The target was an AAA family ATPase from an uncultured Rikenella species, possibly just one domain of it.

Target sequence: MIHRTLEDKLRQLATKYPFVTITGPRQSGKSTLAEMTFPDYHRVSLEDLDNRAFAAEDPRGFIATYPARTIIDEVQRVPSLLSYLQTHADRERQTGMYILTGSQNTELMEAVDQS

Starting minibinder: QKYEYYLVPNPNEKDEDGNPIYLALVRRGDKITPLNIKAKGPGSGVALPDIPESKYSQEELEKLVKEAEKAAQ

This is the structural model for those sequences.
């Protein structure tokens, strides 16, 4: 019952903003929460070295592959991607484009806010 | 053990409009961990405050979860 309230809040935020971020320590269930709340979203993890290399070396191609409705896990692994995601979202002006999960590193999240 | 997720009112903080600020909590076994949830877009779109792990003790988090569970019954 109570956990459905958090899922409802996340869905509400996704109707208003292009990004919803979930950060917390490892094994805190943040990826599970994102997947439960947005089961129809594409899922891509930047723990996977091939995904990480793709995002780092060709961020425009990465965004073309995942242009919206995508959960990106461990986004702090490719900090440069965040600026590309923000620019893309500013142009598209859609809500609920990305659910971003990451370890507790608020400096990376503030860097995206500054871009 | 399963993850249990909670959205609980923060008993000590209100936003600028006097509305409660909420905590996002995850329980697994006997450990309760706050999650930082932000919403971002053009301009400032943060929906929940950034809550460092050290701000609340495990006892305080357990009390908040117990109160949320009782209210849901």
């Amino acid at each position: 019952m109570i956990h459905r309230t958090l899922e409802d809040k996340l869905r509400q935020l996704a109707t208003k903003y292009p990004f919803v971020t979930i950060t917390g320590p490892r094994q805190s269930g943040k990826s599970t929460l994102a997947e439960m709340t947005f089961p129809d979203y594409h899922r891509v993890s930047l723990e996977d070295l091939d995904n990480r290399a793709f995002a780092a070396e060709d961020p425009r191609g990465f965004i073309a592959t995942y242009p919206a409705r995508t959960i990106i896990d461990e986004v702090q692994r490719v900090p440069s991607l965040l600026s590309y995601l923000q620019t893309h979202a500013d142009r598209e002006r859609q809500t609920g484009m990305y659910i971003l999960t990451g370890s507790q590193n608020t400096e990376l999240m503030e860097a995206v806010d500054q871009s | 053990q399963k993850y249990e997720y909670y959205l609980v009112p923060n008993p000590n903080e209100k936003d600028e409009d006097g509305n409660p600020i909420y905590l996002a909590l995850v329980r697994r076994g006997d450990k309760i961990t706050p999650l930082n949830i932000k919403a971002k877009g053009p301009g400032s779109g943060v929906a929940l405050p950034d809550i460092p792990e050290s701000k609340y003790s495990q006892e305080e988090l357990e009390k908040l979860v117990k109160e949320a569970e009782k209210a849901a019954q």

All structures and binding outcomes here were computed, and none was measured experimentally.

## Variant 1: position 53

Swapping E to S at position 53 of the binder was expected to leave binding about the same. Neither loop residue touched the target steadily, although binder E69 gained contact with target I2. The starting design remained the parent, the best design so far and the basis for the next variant.

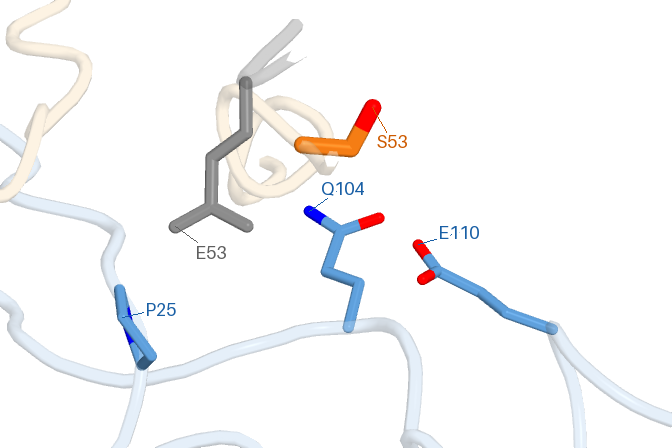
E to S at position 53, with the old side chain gray, the new one orange, and target P25, Q104 and E110 blue. Dashes in these pictures mark polar contacts in a single prediction; a bond that most other predictions lack is treated as absent in the text.

## Variant 2: position 5

With Y to L at position 5, the target was predicted to be held more weakly. On the binder's first strand, tyrosine had rested against target L6, G29, L33 and M36 and hydrogen-bonded to the backbone of G29 and L33. Leucine only grazed this largely hydrophobic patch, probably because it lacked the ring's reach. Tyrosine stayed.

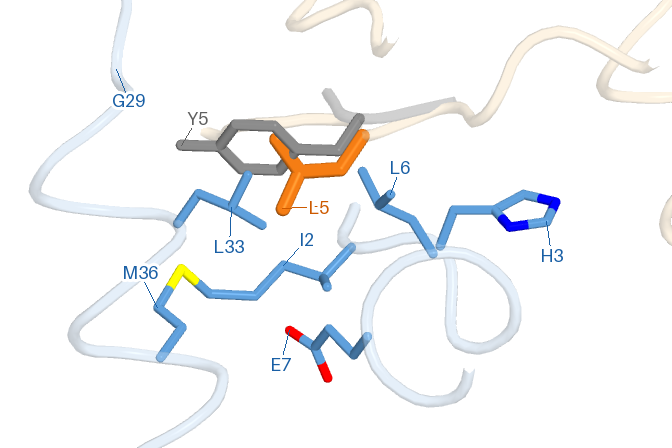
Y to L at position 5, with target L6, G29, L33 and M36.

## Variant 3: position 50

For D to Y at position 50, the computed result was parity with the parent. The loop aspartate had no steady partner, and tyrosine merely brushed target N105. Elsewhere, binder V46 met target Y17, while binder K38 lost a hydrogen bond to target T21. The swap was not kept.

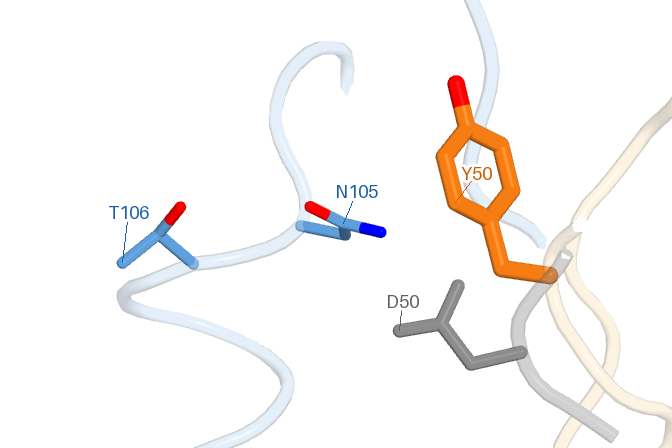
D to Y at position 50, with target N105 and T106.

## Variant 4: position 46

Swapping V to P at position 46 was expected to improve binding. Valine had made no lasting contact, whereas proline nestled against target F19, L82, Q86 and L100. Its ring restricts the backbone and may have shaped the loop to fit this mostly nonpolar surface. This variant became the parent.

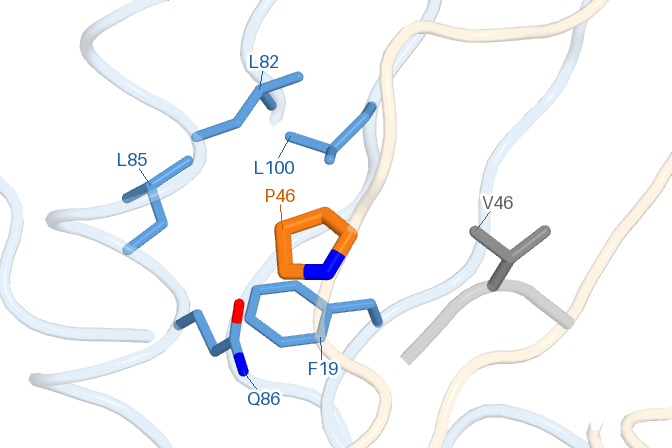
V to P at position 46, the old binder overlaid on the new pose, with target F19, L82, Q86 and L100.

## Variant 5: position 22

With Y to V at position 22, the predicted grip was about equally tight. This second-strand position kept contact with target K9 but lost target L13. Binder P20 picked up that contact, perhaps compensating, and the parent stood.

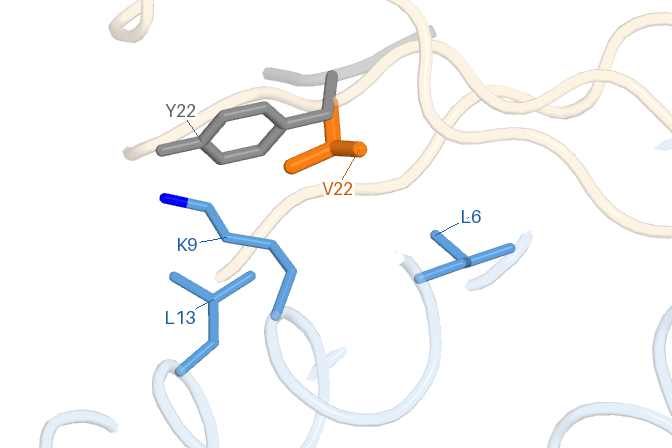
Y to V at position 22, with target L6, K9 and L13.

## Variant 6: positions 5, 38 and 50

For Y to F at position 5, K to A at position 38 and D to P at position 50, the result was a loss in predicted binding. Phenylalanine, lacking the hydroxyl, gave up the hydrogen bond to target G29, and contacts with target H3 and M36 went too. Alanine preserved the backbone pairing with target T21, and proline skimmed target T23. Binder P20 and Y22 lost contacts, while binder L48 and P49 gained some. No single swap could be blamed, and none was kept.

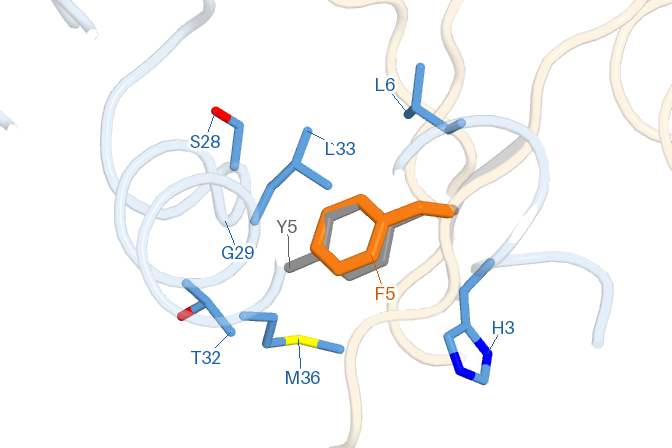
Y to F at position 5, with target H3, L6, G29, L33 and M36.

## Variant 7: positions 7, 52 and 68

Together, L to T at position 7, P to S at position 52 and A to I at position 68 were expected to weaken binding. The first-strand leucine had covered T5, L6 and K9 on a target helix, which the smaller, more polar threonine hardly reached. That loss may have outweighed serine's new backbone hydrogen bond with target Q104. Position 68, on the binder's helix, stayed clear of the target. The set was dropped.

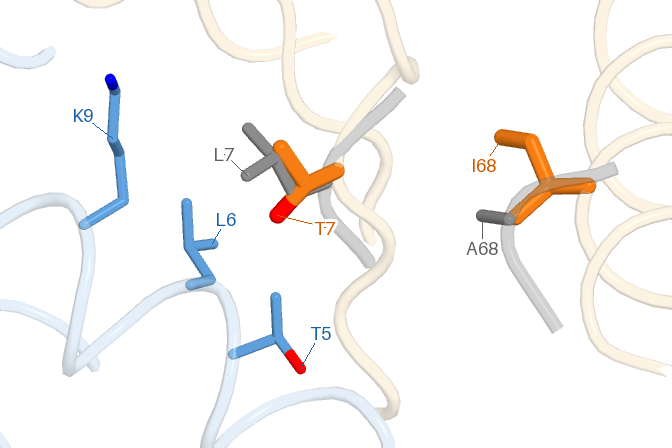
L to T at position 7 and A to I at position 68, with target T5, L6 and K9.

## Variant 8: position 3

With Y to H at position 3, the target was predicted to be held about as tightly. The smaller ring retained target G29 but lost S28 and T32, suggesting that this loop position's extra contacts mattered little. The parent was unchanged.

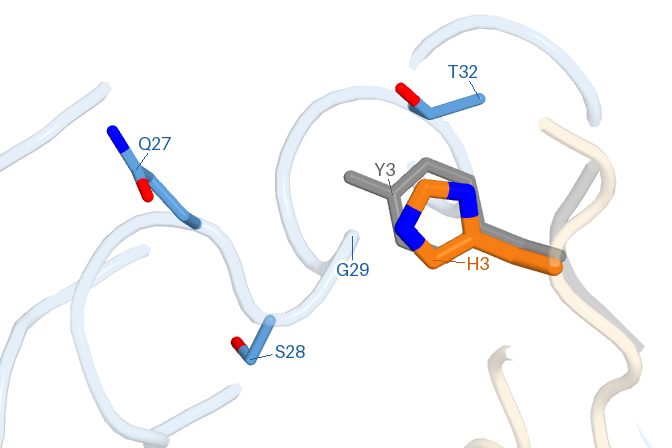
Y to H at position 3, with target S28, G29 and T32.

## Variant 9: position 37

For I to K at position 37, the computed result was a large loss against the parent. Isoleucine on the third strand had leaned on target L10, and a charge would probably be costly to bury there. The variant could not be placed reliably on the target, so this explanation remained tentative. Isoleucine stayed.

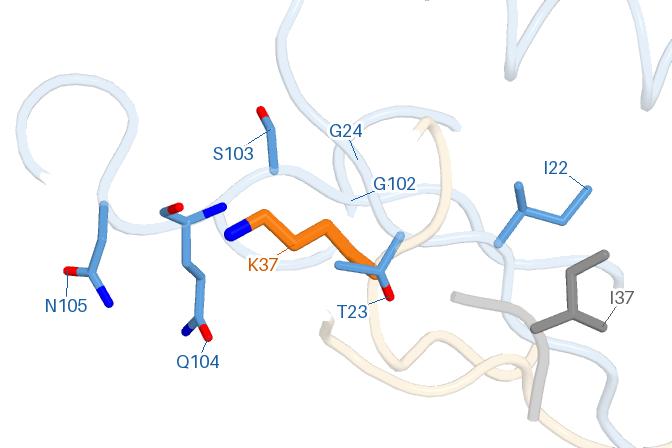
I to K at position 37, overlaid on the parent's pose, with target I22, T23, G24 and Q104.

## Variant 10: position 48

Swapping L to F at position 48 was expected to leave binding much as it was. The loop leucine had touched target Q76 and L82, while phenylalanine spread across target T21, T23, V75, L82, L100, G102 and M109. The contacts did not explain why this broader footprint brought no gain. Leucine was retained.

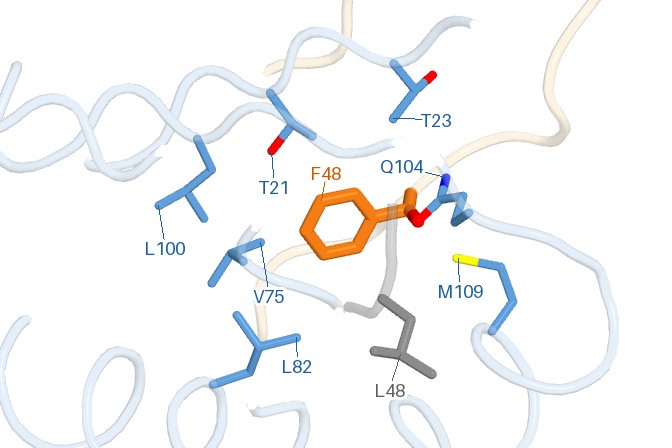
L to F at position 48, the old binder overlaid on the new pose, with target T21, V75, L82, L100 and M109.

## Variant 11: positions 5, 7 and 38

With Y to K at position 5, L to R at position 7 and K to R at position 38, the predicted hold was far weaker. Position 38 still paired with the backbone of target T21, but positions 5 and 7 both disengaged. Their new charges probably suited neither hydrophobic target L6 and L33 nor positive target K9. The parent stood.

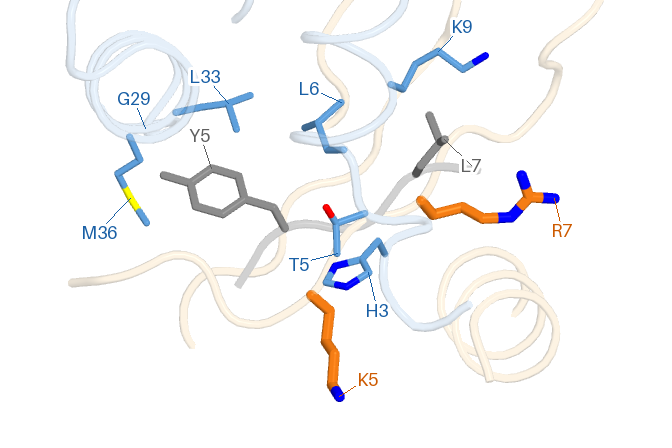
Y to K at position 5 and L to R at position 7, with target L6, K9, L33 and M36.

## Variant 12: positions 34, 35 and 51

For P to I at position 34, L to E at position 35 and I to H at position 51, modelled binding fell far below the parent's. Binder P34 had made only glancing contact, but binder L35 had lain against target I22 and K30, and binder I51 against target T23, S103 and Q104. Losing those two nonpolar side chains may have hurt, though without a trustworthy pose the cause stayed unresolved. All were discarded.

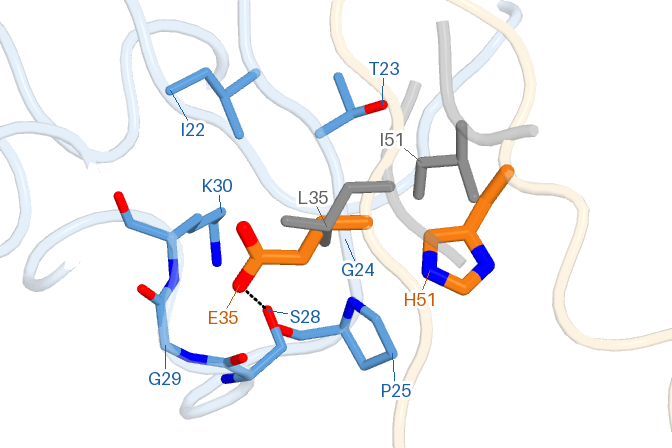
L to E at position 35 and I to H at position 51, with target I22, T23 and K30.

## Variant 13: position 7

Swapping L to Q at position 7 was expected to weaken binding greatly. Glutamine still reached target L6 and K9 but lost T5, and binder P20 and Y22 also shed contacts. As with threonine and arginine, a polar group seemed a poor substitute beside target L6. Leucine stayed.

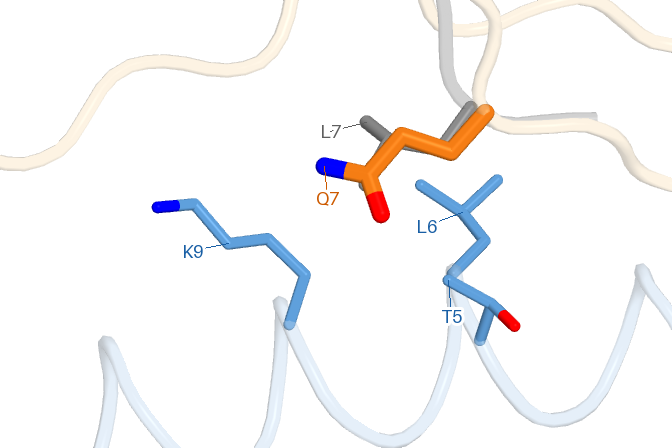
L to Q at position 7, with target T5, L6 and K9.

## Variant 14: positions 36, 40 and 42

With N to V at position 36, K to Y at position 40 and P to Y at position 42, the target was predicted to be held more tightly. Binder V36 and Y40, both residue types suited to strands, preserved backbone pairing with target T23 and F19, and Y40 added contact with target T21. Where proline had touched only target P18, binder Y42 also reached target A89, R93 and Q94, hydrogen-bonding to the backbone of the last two. The added aromatic surface plausibly helped, though no swap was tested alone. This variant became the parent.

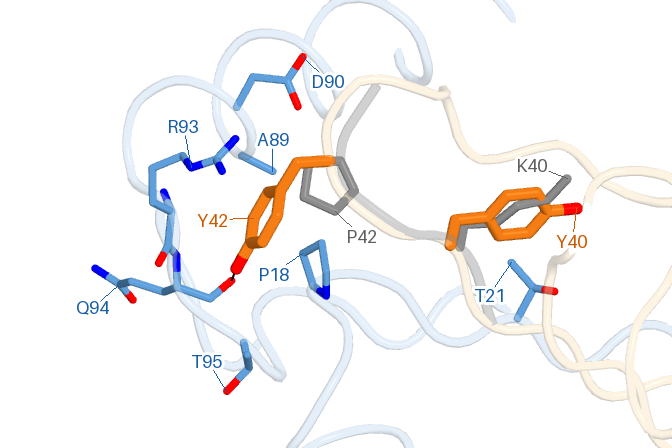
P to Y at position 42 and K to Y at position 40, with target P18, T21, A89, R93 and Q94.

## Variant 15: positions 22, 31 and 36

For Y to K at position 22, K to R at position 31 and V to R at position 36, the result was a steep drop in predicted binding. Position 22 lost target L13 and a hydrogen bond to target K9, which the new lysine may have repelled. Position 31 lost its salt bridge to target D113, while binder R36 kept its backbone pairing and touched target N105. The whole pose shifted, further obscuring the cause, and the parent was retained.

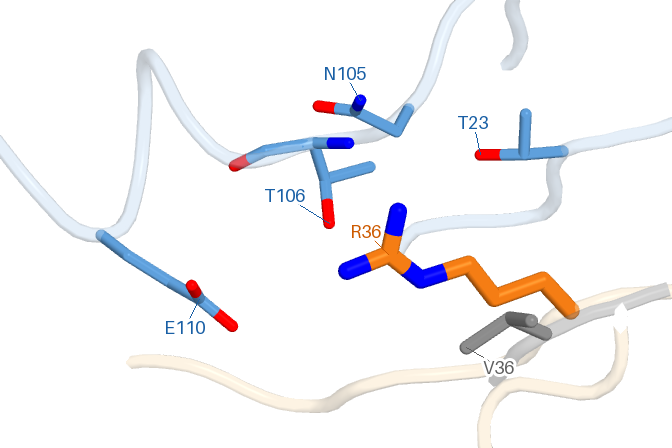
V to R at position 36, with target T23, N105, T106 and E110.

## Variant 16: positions 5, 22 and 38

Together, Y to F at position 5, Y to G at position 22 and K to A at position 38 were expected to improve binding. Phenylalanine lost the hydrogen bond but still covered target L6, G29, L33 and M36. Glycine gave up target K9 and L13, and alanine kept the backbone pairing with target T21. These local changes did not explain the gain, which may have arisen elsewhere: binder I37 reached target L6, and binder P49 formed a backbone hydrogen bond with target T23. The swaps at 5 and 38 had also appeared in variant 6, so the accompanying residues apparently mattered. All three were kept.

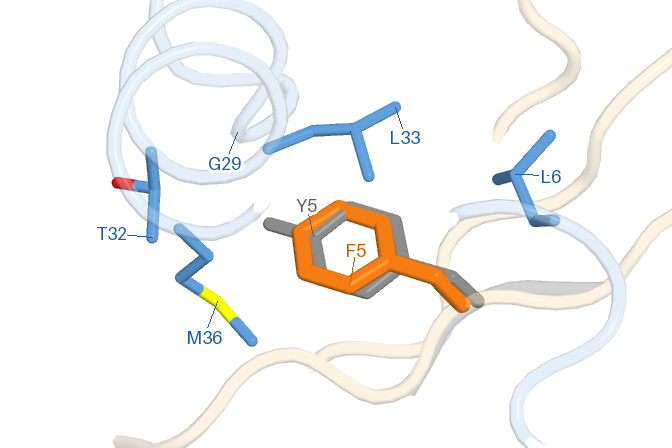
Y to F at position 5, with target L6, G29, L33 and M36.

## What this target wanted

Variant 16 was the best overall, with predicted binding far better than the starting design's.

Final sequence: QKYEFYLVPNPNEKDEDGNPIGLALVRRGDKITPLVIAAYGYGSGPALPDIPESKYSQEELEKLVKEAEKAAQ

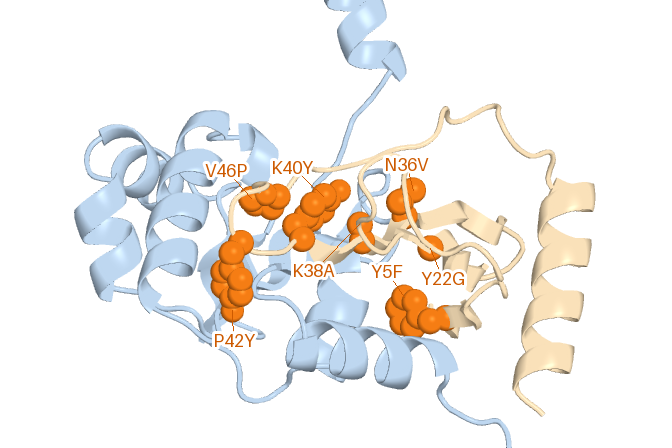
The final complex, with the target pale blue, the binder pale orange, and side chains that differ from the start as orange spheres.

The predictions favored a binder strand pairing through its backbone at positions 36, 38 and 40 with target T23, T21 and F19, best realized with valine, alanine and tyrosine. They also favored an aromatic ring at 5, leucine at 7 and isoleucine at 37 against the hydrophobic surface around target L6, L10 and L33. Proline at 46, beside target F19 and L100, gave the only gain traced to a single swap, while tyrosine at 42 extended the interface toward target R93 as part of a favorable set.

The predictions disfavored leucine at 5, polar residues at 7 and lysine at 37, as well as combinations that put charges at 5, 35, or 22 and 36. Simply enlarging the side chain at 48 or 50 brought no predicted benefit.